Side-chain swaps in a minibinder against an Mrr domain protein

The target is a restriction endonuclease type IV Mrr domain-containing protein.

Target sequence: MLPEDKMPEAEVTLRLAISLIESDHVVGDIQAAIDGAQVKTGSTIHFPIVEFLNAHGWESTEQREQWQAKYSNKKYSASIIIHSSSGEGDLVADLKSGQRLRVESKKGPLKRSKSSQEYPLIREAIGQLITVEHAEESDVLAVAVPKSEKFDALAEQWRIRPLMKSTGLHIITVGRDNSISGLSDVGI

Starting binder sequence: MSKKEKKIERRERAILRKARAYALERFGDFDASKYEATIGAWDDDDSTDYYVDLTRPGENTISVVIIVKNGDDDDDDNLKNVTIKMTIKKN

Predicted complex (target, then binder):
Amino acid sequence: MLPEDKMPEAEVTLRLAISLIESDHVVGDIQAAIDGAQVKTGSTIHFPIVEFLNAHGWESTEQREQWQAKYSNKKYSASIIIHSSSGEGDLVADLKSGQRLRVESKKGPLKRSKSSQEYPLIREAIGQLITVEHAEESDVLAVAVPKSEKFDALAEQWRIRPLMKSTGLHIITVGRDNSISGLSDVGI
Amino acid sequence: MSKKEKKIERRERAILRKARAYALERFGDFDASKYEATIGAWDDDDSTDYYVDLTRPGENTISVVIIVKNGDDDDDDNLKNVTIKMTIKKN
Repeated sequence: MLPEDKMPEAEVTLRLAISLIESDHVVGDIQAAIDGAQVKTGSTIHFPIVEFLNAHGWESTEQREQWQAKYSNKKYSASIIIHSSSGEGDLVADLKSGQRLRVESKKGPLKRSKSSQEYPLIREAIGQLITVEHAEESDVLAVAVPKSEKFDALAEQWRIRPLMKSTGLHIITVGRDNSISGLSDVGI
Repeated sequence: MSKKEKKIERRERAILRKARAYALERFGDFDASKYEATIGAWDDDDSTDYYVDLTRPGENTISVVIIVKNGDDDDDDNLKNVTIKMTIKKN
């Protein structure tokens, strides 16, 4: 079950992965790092990951009954490889431009909120992105957050800040229609 | 089972009890024994929203949202001061 006014972090990551593959922007498989606590604690389901992927036409290629698996869709040659290892980014993809995309994702509200939770969420993602263990100069580095009025406004405001521009960091917003914004300068 | 796991399980039982009681209060003919229950959650800085889906074959889903403020999870009876919303989902 997905809340209507909130997008969990795993959903941000996987909708971005689906969008990149279905819009033909990648070469090879996408790596998605999802912590088990994002999926389930005890009997409490935080994100129904297998049901979500199946509903989008993505099915496990493995015989084991587990959510960490390689998922494929007959319409596309690329697969989504879901694992729980840290250090490389929540999403890693090879773009058709030849660049490697590394993304740190954050959950967040989709509708107006009395608290300013969007602000610290983007800052945390930027901090995590700057501390990744491995990055090439040509890598495309991005944070991904849900598409919302407030997240999009913050993305617009921060994209033009001097250090965001000089470091080349991107802010992606991801919608529940699988739309993405914030990667136009790499042809997406 | 660890103390952390026992606390989670105790909270889950309290949330399920609350959701079923709320459904009974709103539907005079609700019979909890005929419904399967699943529990989900969304964690915020100052609260946790619990999502309880009550399902029965051939029936629409009763969805109960229970919002618990942080600090209230130190006591099982603290669920008396929660915000509860209920909707019917067509399936």

All structures and effects on binding described here are computed estimates, not measurements.

(1) The first candidate carries G40->S, W42->Y and D49->E. On the binder's first strand, G40 grazes target T44 and I45, and W42 lies against target K6, M7, P8, K107 and G108. D49, on the second strand, forms a salt bridge with target K6. Our calculations indicate that the swaps favor complex formation, and this candidate becomes the incumbent. S40 packs against target I45, Y42 meets target P3, K6, P8 and K107, and the longer E49 both pairs with and rests against K6. The added packing may explain the gain, though no swap is isolated.

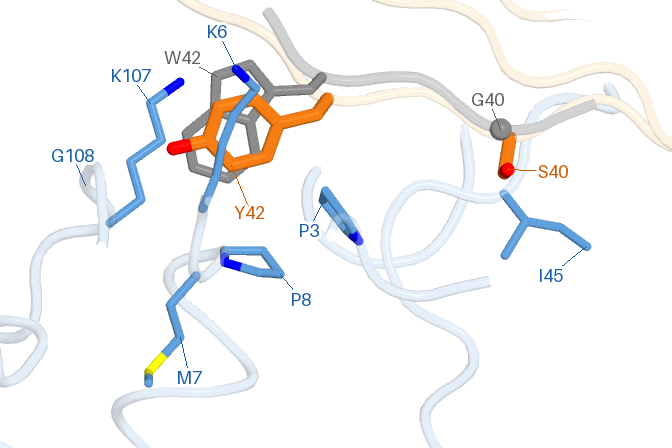
W42->Y and G40->S near target K6, P8, I45 and K107, with old side chains gray, new ones orange and target residues blue. Each close-up shows one of several predicted models, with close polar atoms joined by dashes; the discussion ignores those that don't recur across predictions.

(2) This candidate combines S40->D, at the contact with target I45, and Y42->F, at the contact with target P3, K6, P8 and K107. Compared with the incumbent, it shows a large loss of predicted affinity. The model cannot place it reliably on the target. A charge beside the nonpolar I45 could be costly, as could losing the tyrosine hydroxyl.

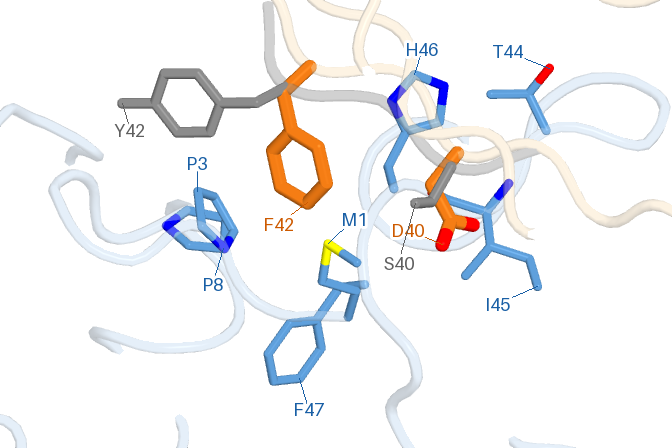
Y42->F and S40->D laid onto the earlier pose, near target P3, P8 and I45.

(3) The swaps are I39->H, A41->P, E49->Q and Y51->F. I39 and A41 form backbone hydrogen bonds with target I45, and I39 also packs against target T44. E49 pairs with target K6, while Y51 contacts target M1 and P3. Once these swaps are made, the modelled interaction is severely undermined. No dependable pose emerges. Proline lacks the amide hydrogen used in strand pairing and glutamine cannot form a salt bridge, so either could contribute.

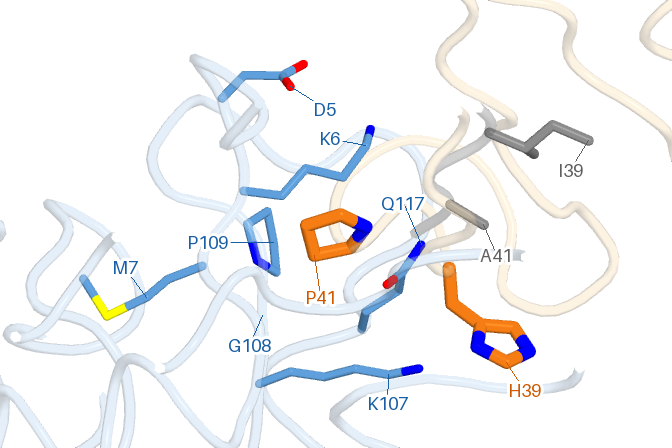
I39->H and A41->P laid onto the earlier pose, with target K6, M7 and K107 among the residues drawn.

(4) T38->V and D43->V both fall on the first strand. T38 has no steady target contact, and the backbone of D43 hydrogen bonds to target K107. Our calculations indicate that the pair favors complex formation, making this candidate the incumbent. V38 brushes target I45, and V43 keeps the backbone bond. The contacts change little, so the benefit may come from valine's preference for strands.

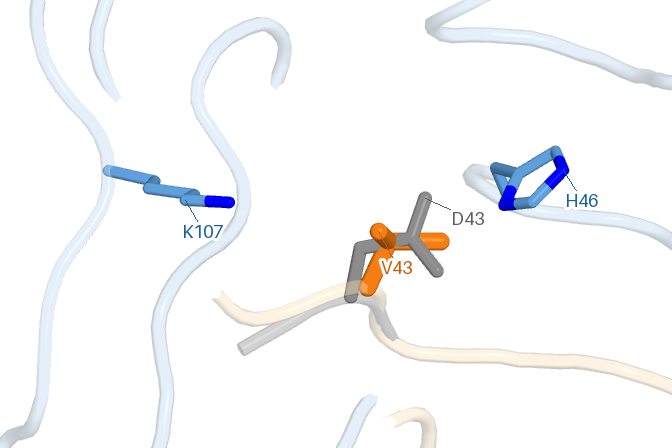
D43->V with target H46 and K107.

(5) This candidate carries I8->Y, E12->L, I39->V and Y42->P. On the first helix, I8 grazes target T41 and G42, while E12 hydrogen bonds to the backbone of target S43 and T44 and to the T44 side chain. I39 holds target T44 and I45, and Y42 covers the patch around target P8. Relative to the incumbent, predicted affinity falls steeply. The binder's placement becomes uncertain. Leucine cannot replace glutamate's hydrogen bonds, and proline removes the aromatic ring and probably distorts the strand.

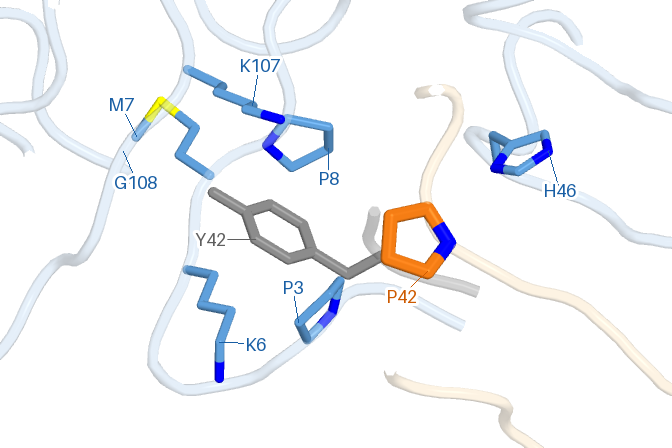
Y42->P laid onto the earlier pose, near target P3, K6, P8 and K107.

(6) S40->G removes a side chain that rests on target I45, and A41->L enlarges a residue whose backbone bonds to I45. With these swaps, the computed interaction is greatly weakened. No reliable pose is found. The starting design binds in the model with G40, which casts suspicion on leucine crowding the paired strands, although it is not tested alone.

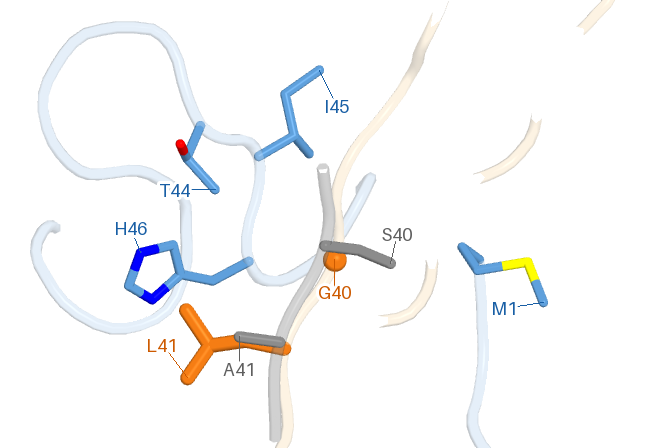
S40->G and A41->L with target T44, I45 and H46.

(7) The swaps are I8->R, I39->L and S40->G. I8 lightly touches target T41 and G42, I39 engages target T44 and I45, and S40 packs against I45. Our calculations indicate that the combination disfavors complex formation. R8 packs against target T41, L39 keeps the contacts of I39, and G40 only skims the target. V38 gains a contact with target M1 and A41 a backbone bond to target H46, but E12 loses its packing on target S43 and its bonds to the S43 and T44 backbone. That loss and the thinner packing at position 40 plausibly outweigh the gains.

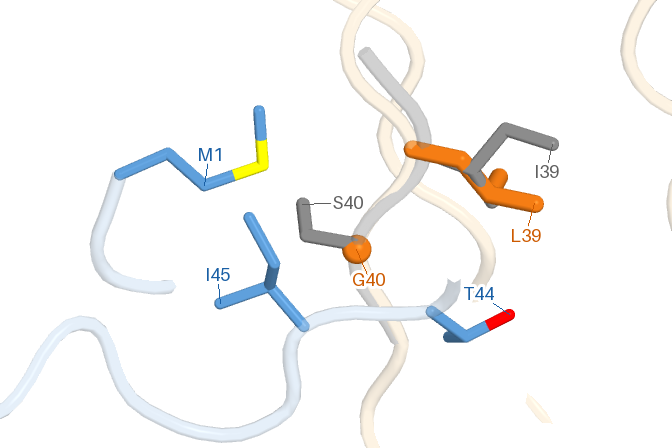
I39->L and S40->G with target M1, T44 and I45.

(8) D44->L and D45->E alter the binder loop after the first strand. D44 grazes target K107 and Q117, and D45 packs against Q117. Against the incumbent, this candidate shows a large loss of expected affinity. The model gives no trustworthy pose. These modest contacts do not explain so large an effect, but aspartate often stabilizes turns, and the loop may depend on it.

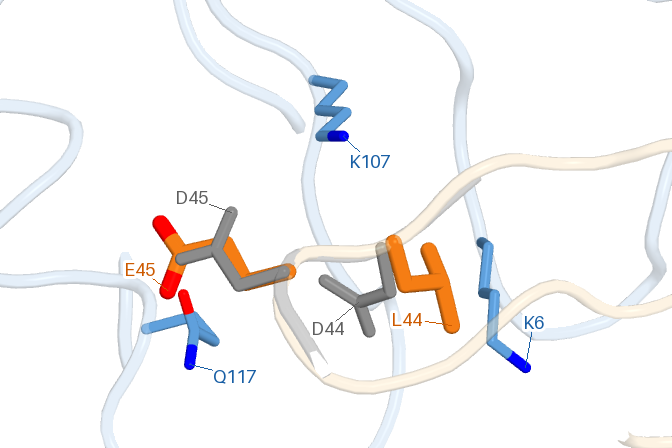
D45->E and D44->L laid onto the earlier pose, near target K6, K107 and Q117.

(9) This candidate combines A41->E, V43->D and D53->Y. The backbones of A41 and V43 bond to target I45 and K107, respectively, and D53 on the second strand just reaches target M1. Once the swaps are made, the predicted interaction is badly undermined. The pose is unresolved. Earlier designs accommodate D43, so the larger, charged residue at 41 and the bulky ring at 53 are likelier causes.

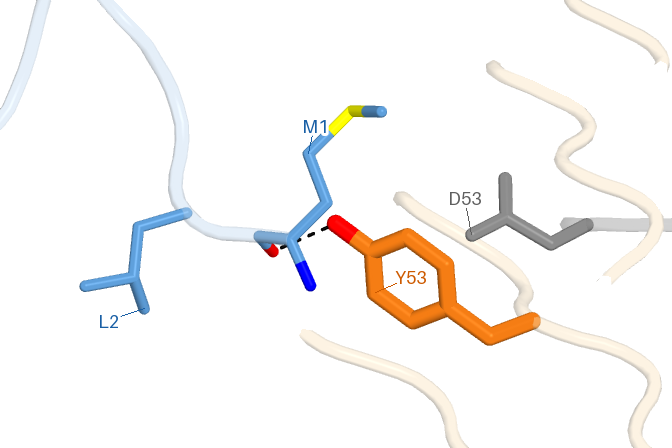
D53->Y with target M1 and L2.

(10) The swaps are I15->L on the first helix, D53->T on the second strand, and V65->T and K69->A on the third. Of the old residues, only D53 has even a faint steady contact, with target M1. Our calculations indicate that the set favors complex formation, and it becomes the incumbent. None of the new residues steadily touches the target, but binder Y50 now packs against target T44. The gain may be indirect, arising from a small adjustment of the binder's fold.

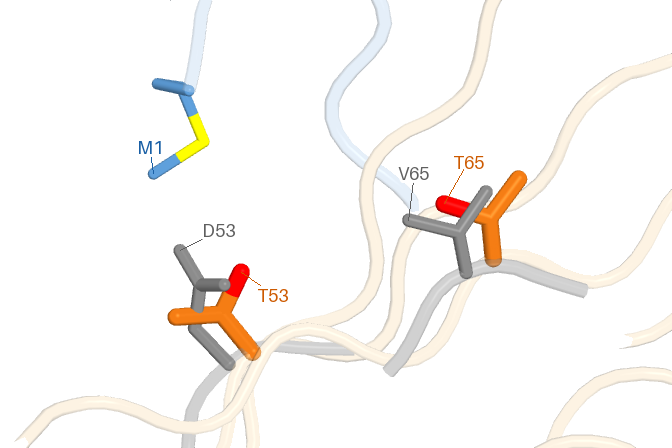
D53->T and V65->T with target M1.

(11) This candidate carries I39->L, A41->S, Y42->F and V43->D. I39 packs against target T44, both I39 and A41 pair with target I45, and V43 bonds to target K107. Y42 rests on target K6, P8 and K107 and, in this incumbent, hydrogen bonds to the backbone of target G108. The candidate shows a large loss of predicted affinity. The backbone bonds survive, S41 adds a hydrogen bond to target H46, F42 gains target M7, and E12 gains target G42. However, F42 has no hydroxyl for G108, and Y50 leaves T44. These losses may matter, along with the removal of strand-favoring isoleucine and valine.

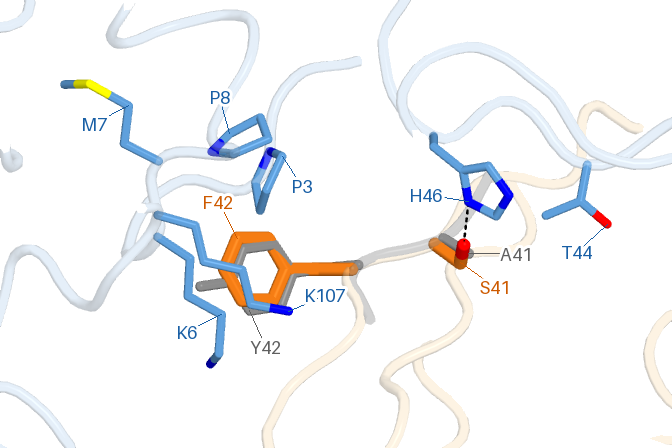
Y42->F and A41->S with target K6, P8, H46 and K107.

(12) The swaps are L16->Y, V38->T, I39->L and A41->E. L16, on the first helix, has no steady target contact, V38 brushes target I45, and I39 and A41 pair with the I45 backbone. With these changes, the modelled interaction is sharply weakened. No convincing pose results. L39 keeps its contacts in other candidates, whereas both candidates with E41 lose the pose, suggesting that glutamate fits poorly there.

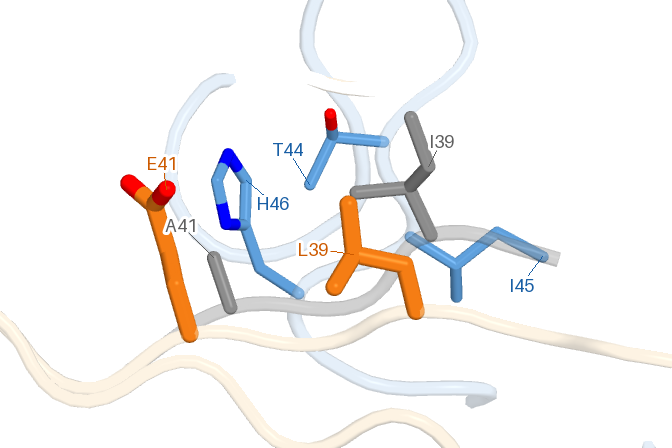
I39->L and A41->E with target T44, I45 and H46.

(13) This candidate combines E12->H, Y42->T, D44->Y and Y51->P. E12 hydrogen bonds to target S43 and T44, and Y42 spans target K6, P8, K107 and G108. D44 grazes target K107 and Q117, and Y51 packs against target P3. Our calculations indicate that the swaps strongly disfavor complex formation. The model cannot settle on a placement. Removing the carboxylate at 12 and the rings at 42 and 51 probably strips away several anchors at once, and proline may also disrupt the second strand.

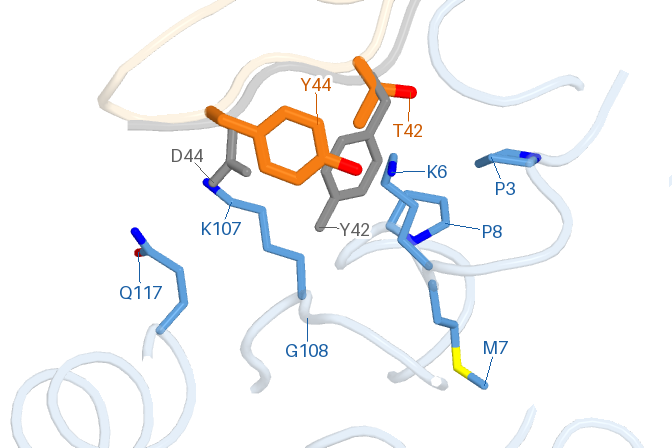
Y42->T and D44->Y laid onto the earlier pose, near target K6, P8, K107 and Q117.

(14) L24->K lies on the first helix, and D72->Y and N81->D lie in loops. None of the old residues steadily contacts the target. Compared with the incumbent, the candidate shows essentially no change in predicted affinity, and it is not kept. The new residues also make no steady contact, which probably explains the tolerance.

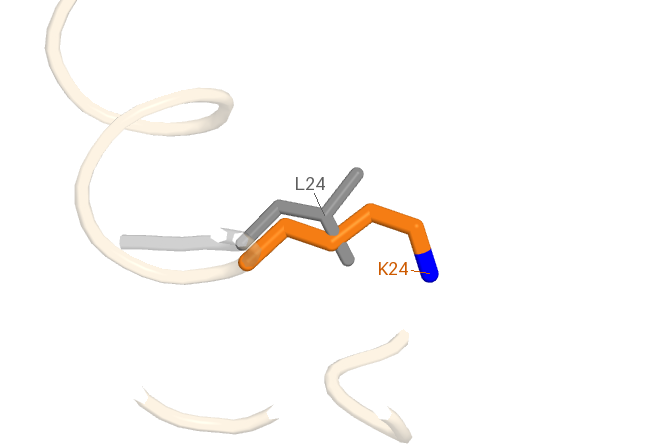
L24->K, with no target residue close enough to be drawn.

(15) E9->A on the first helix and E36->S on the first strand replace glutamates that have no steady target contact. Once they are made, the computed interaction is preserved at about the incumbent's level, and the incumbent stays. Neither replacement engages the target, so these charges appear dispensable.

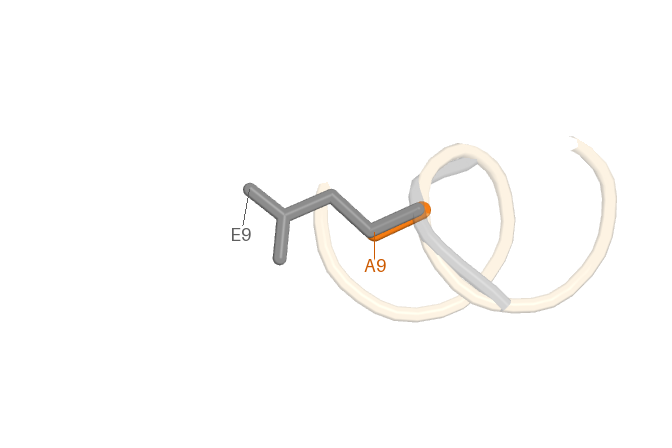
E9->A, with no target residue close enough to be drawn.

The best design is candidate 10, which carries I15->L, T38->V, G40->S, W42->Y, D43->V, D49->E, D53->T, V65->T and K69->A. It is predicted to bind far better than the starting design, and its interface is modelled with confidence.

Final binder sequence: MSKKEKKIERRERALLRKARAYALERFGDFDASKYEAVISAYVDDDSTEYYVTLTRPGENTISVTIIVANGDDDDDDNLKNVTIKMTIKKN

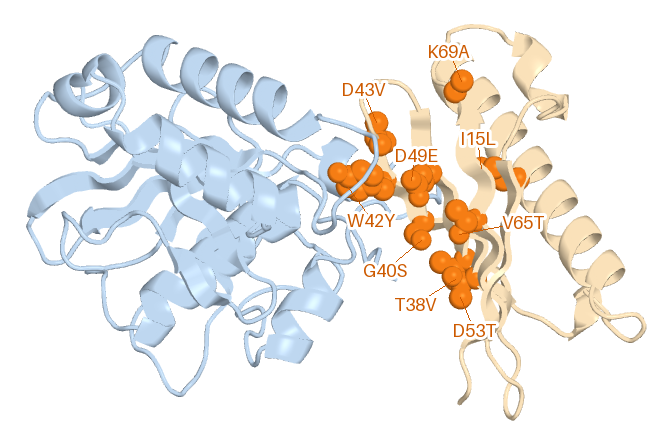
The final complex, with the target pale blue, the binder pale orange and side chains that differ from the start as orange spheres.

The predictions favor a binder whose first strand pairs with target I45 through the backbone of positions 39 and 41 and reaches target K107 through the backbone of 43. The preferred side chains are isoleucine at 39 against target T44, small uncharged serine at 40 against I45, alanine at 41, and valine at 38 and 43. Tyrosine at 42 supplies a ring for target K6, P8 and K107 and a hydroxyl for the G108 backbone. Around this strand, the predictions favor glutamate at 12 to hydrogen bond with target S43 and T44, glutamate at 49 to pair with target K6, and tyrosines at 50 and 51 to pack against target T44 and P3.

The changes to avoid are proline in these strands, acidic residues at 40 or 41, added bulk at 41, loss of E12 or Y42, and replacement of the loop aspartates at 44 and 45. Because every swap is made alongside others, these preferences are inferences from combinations.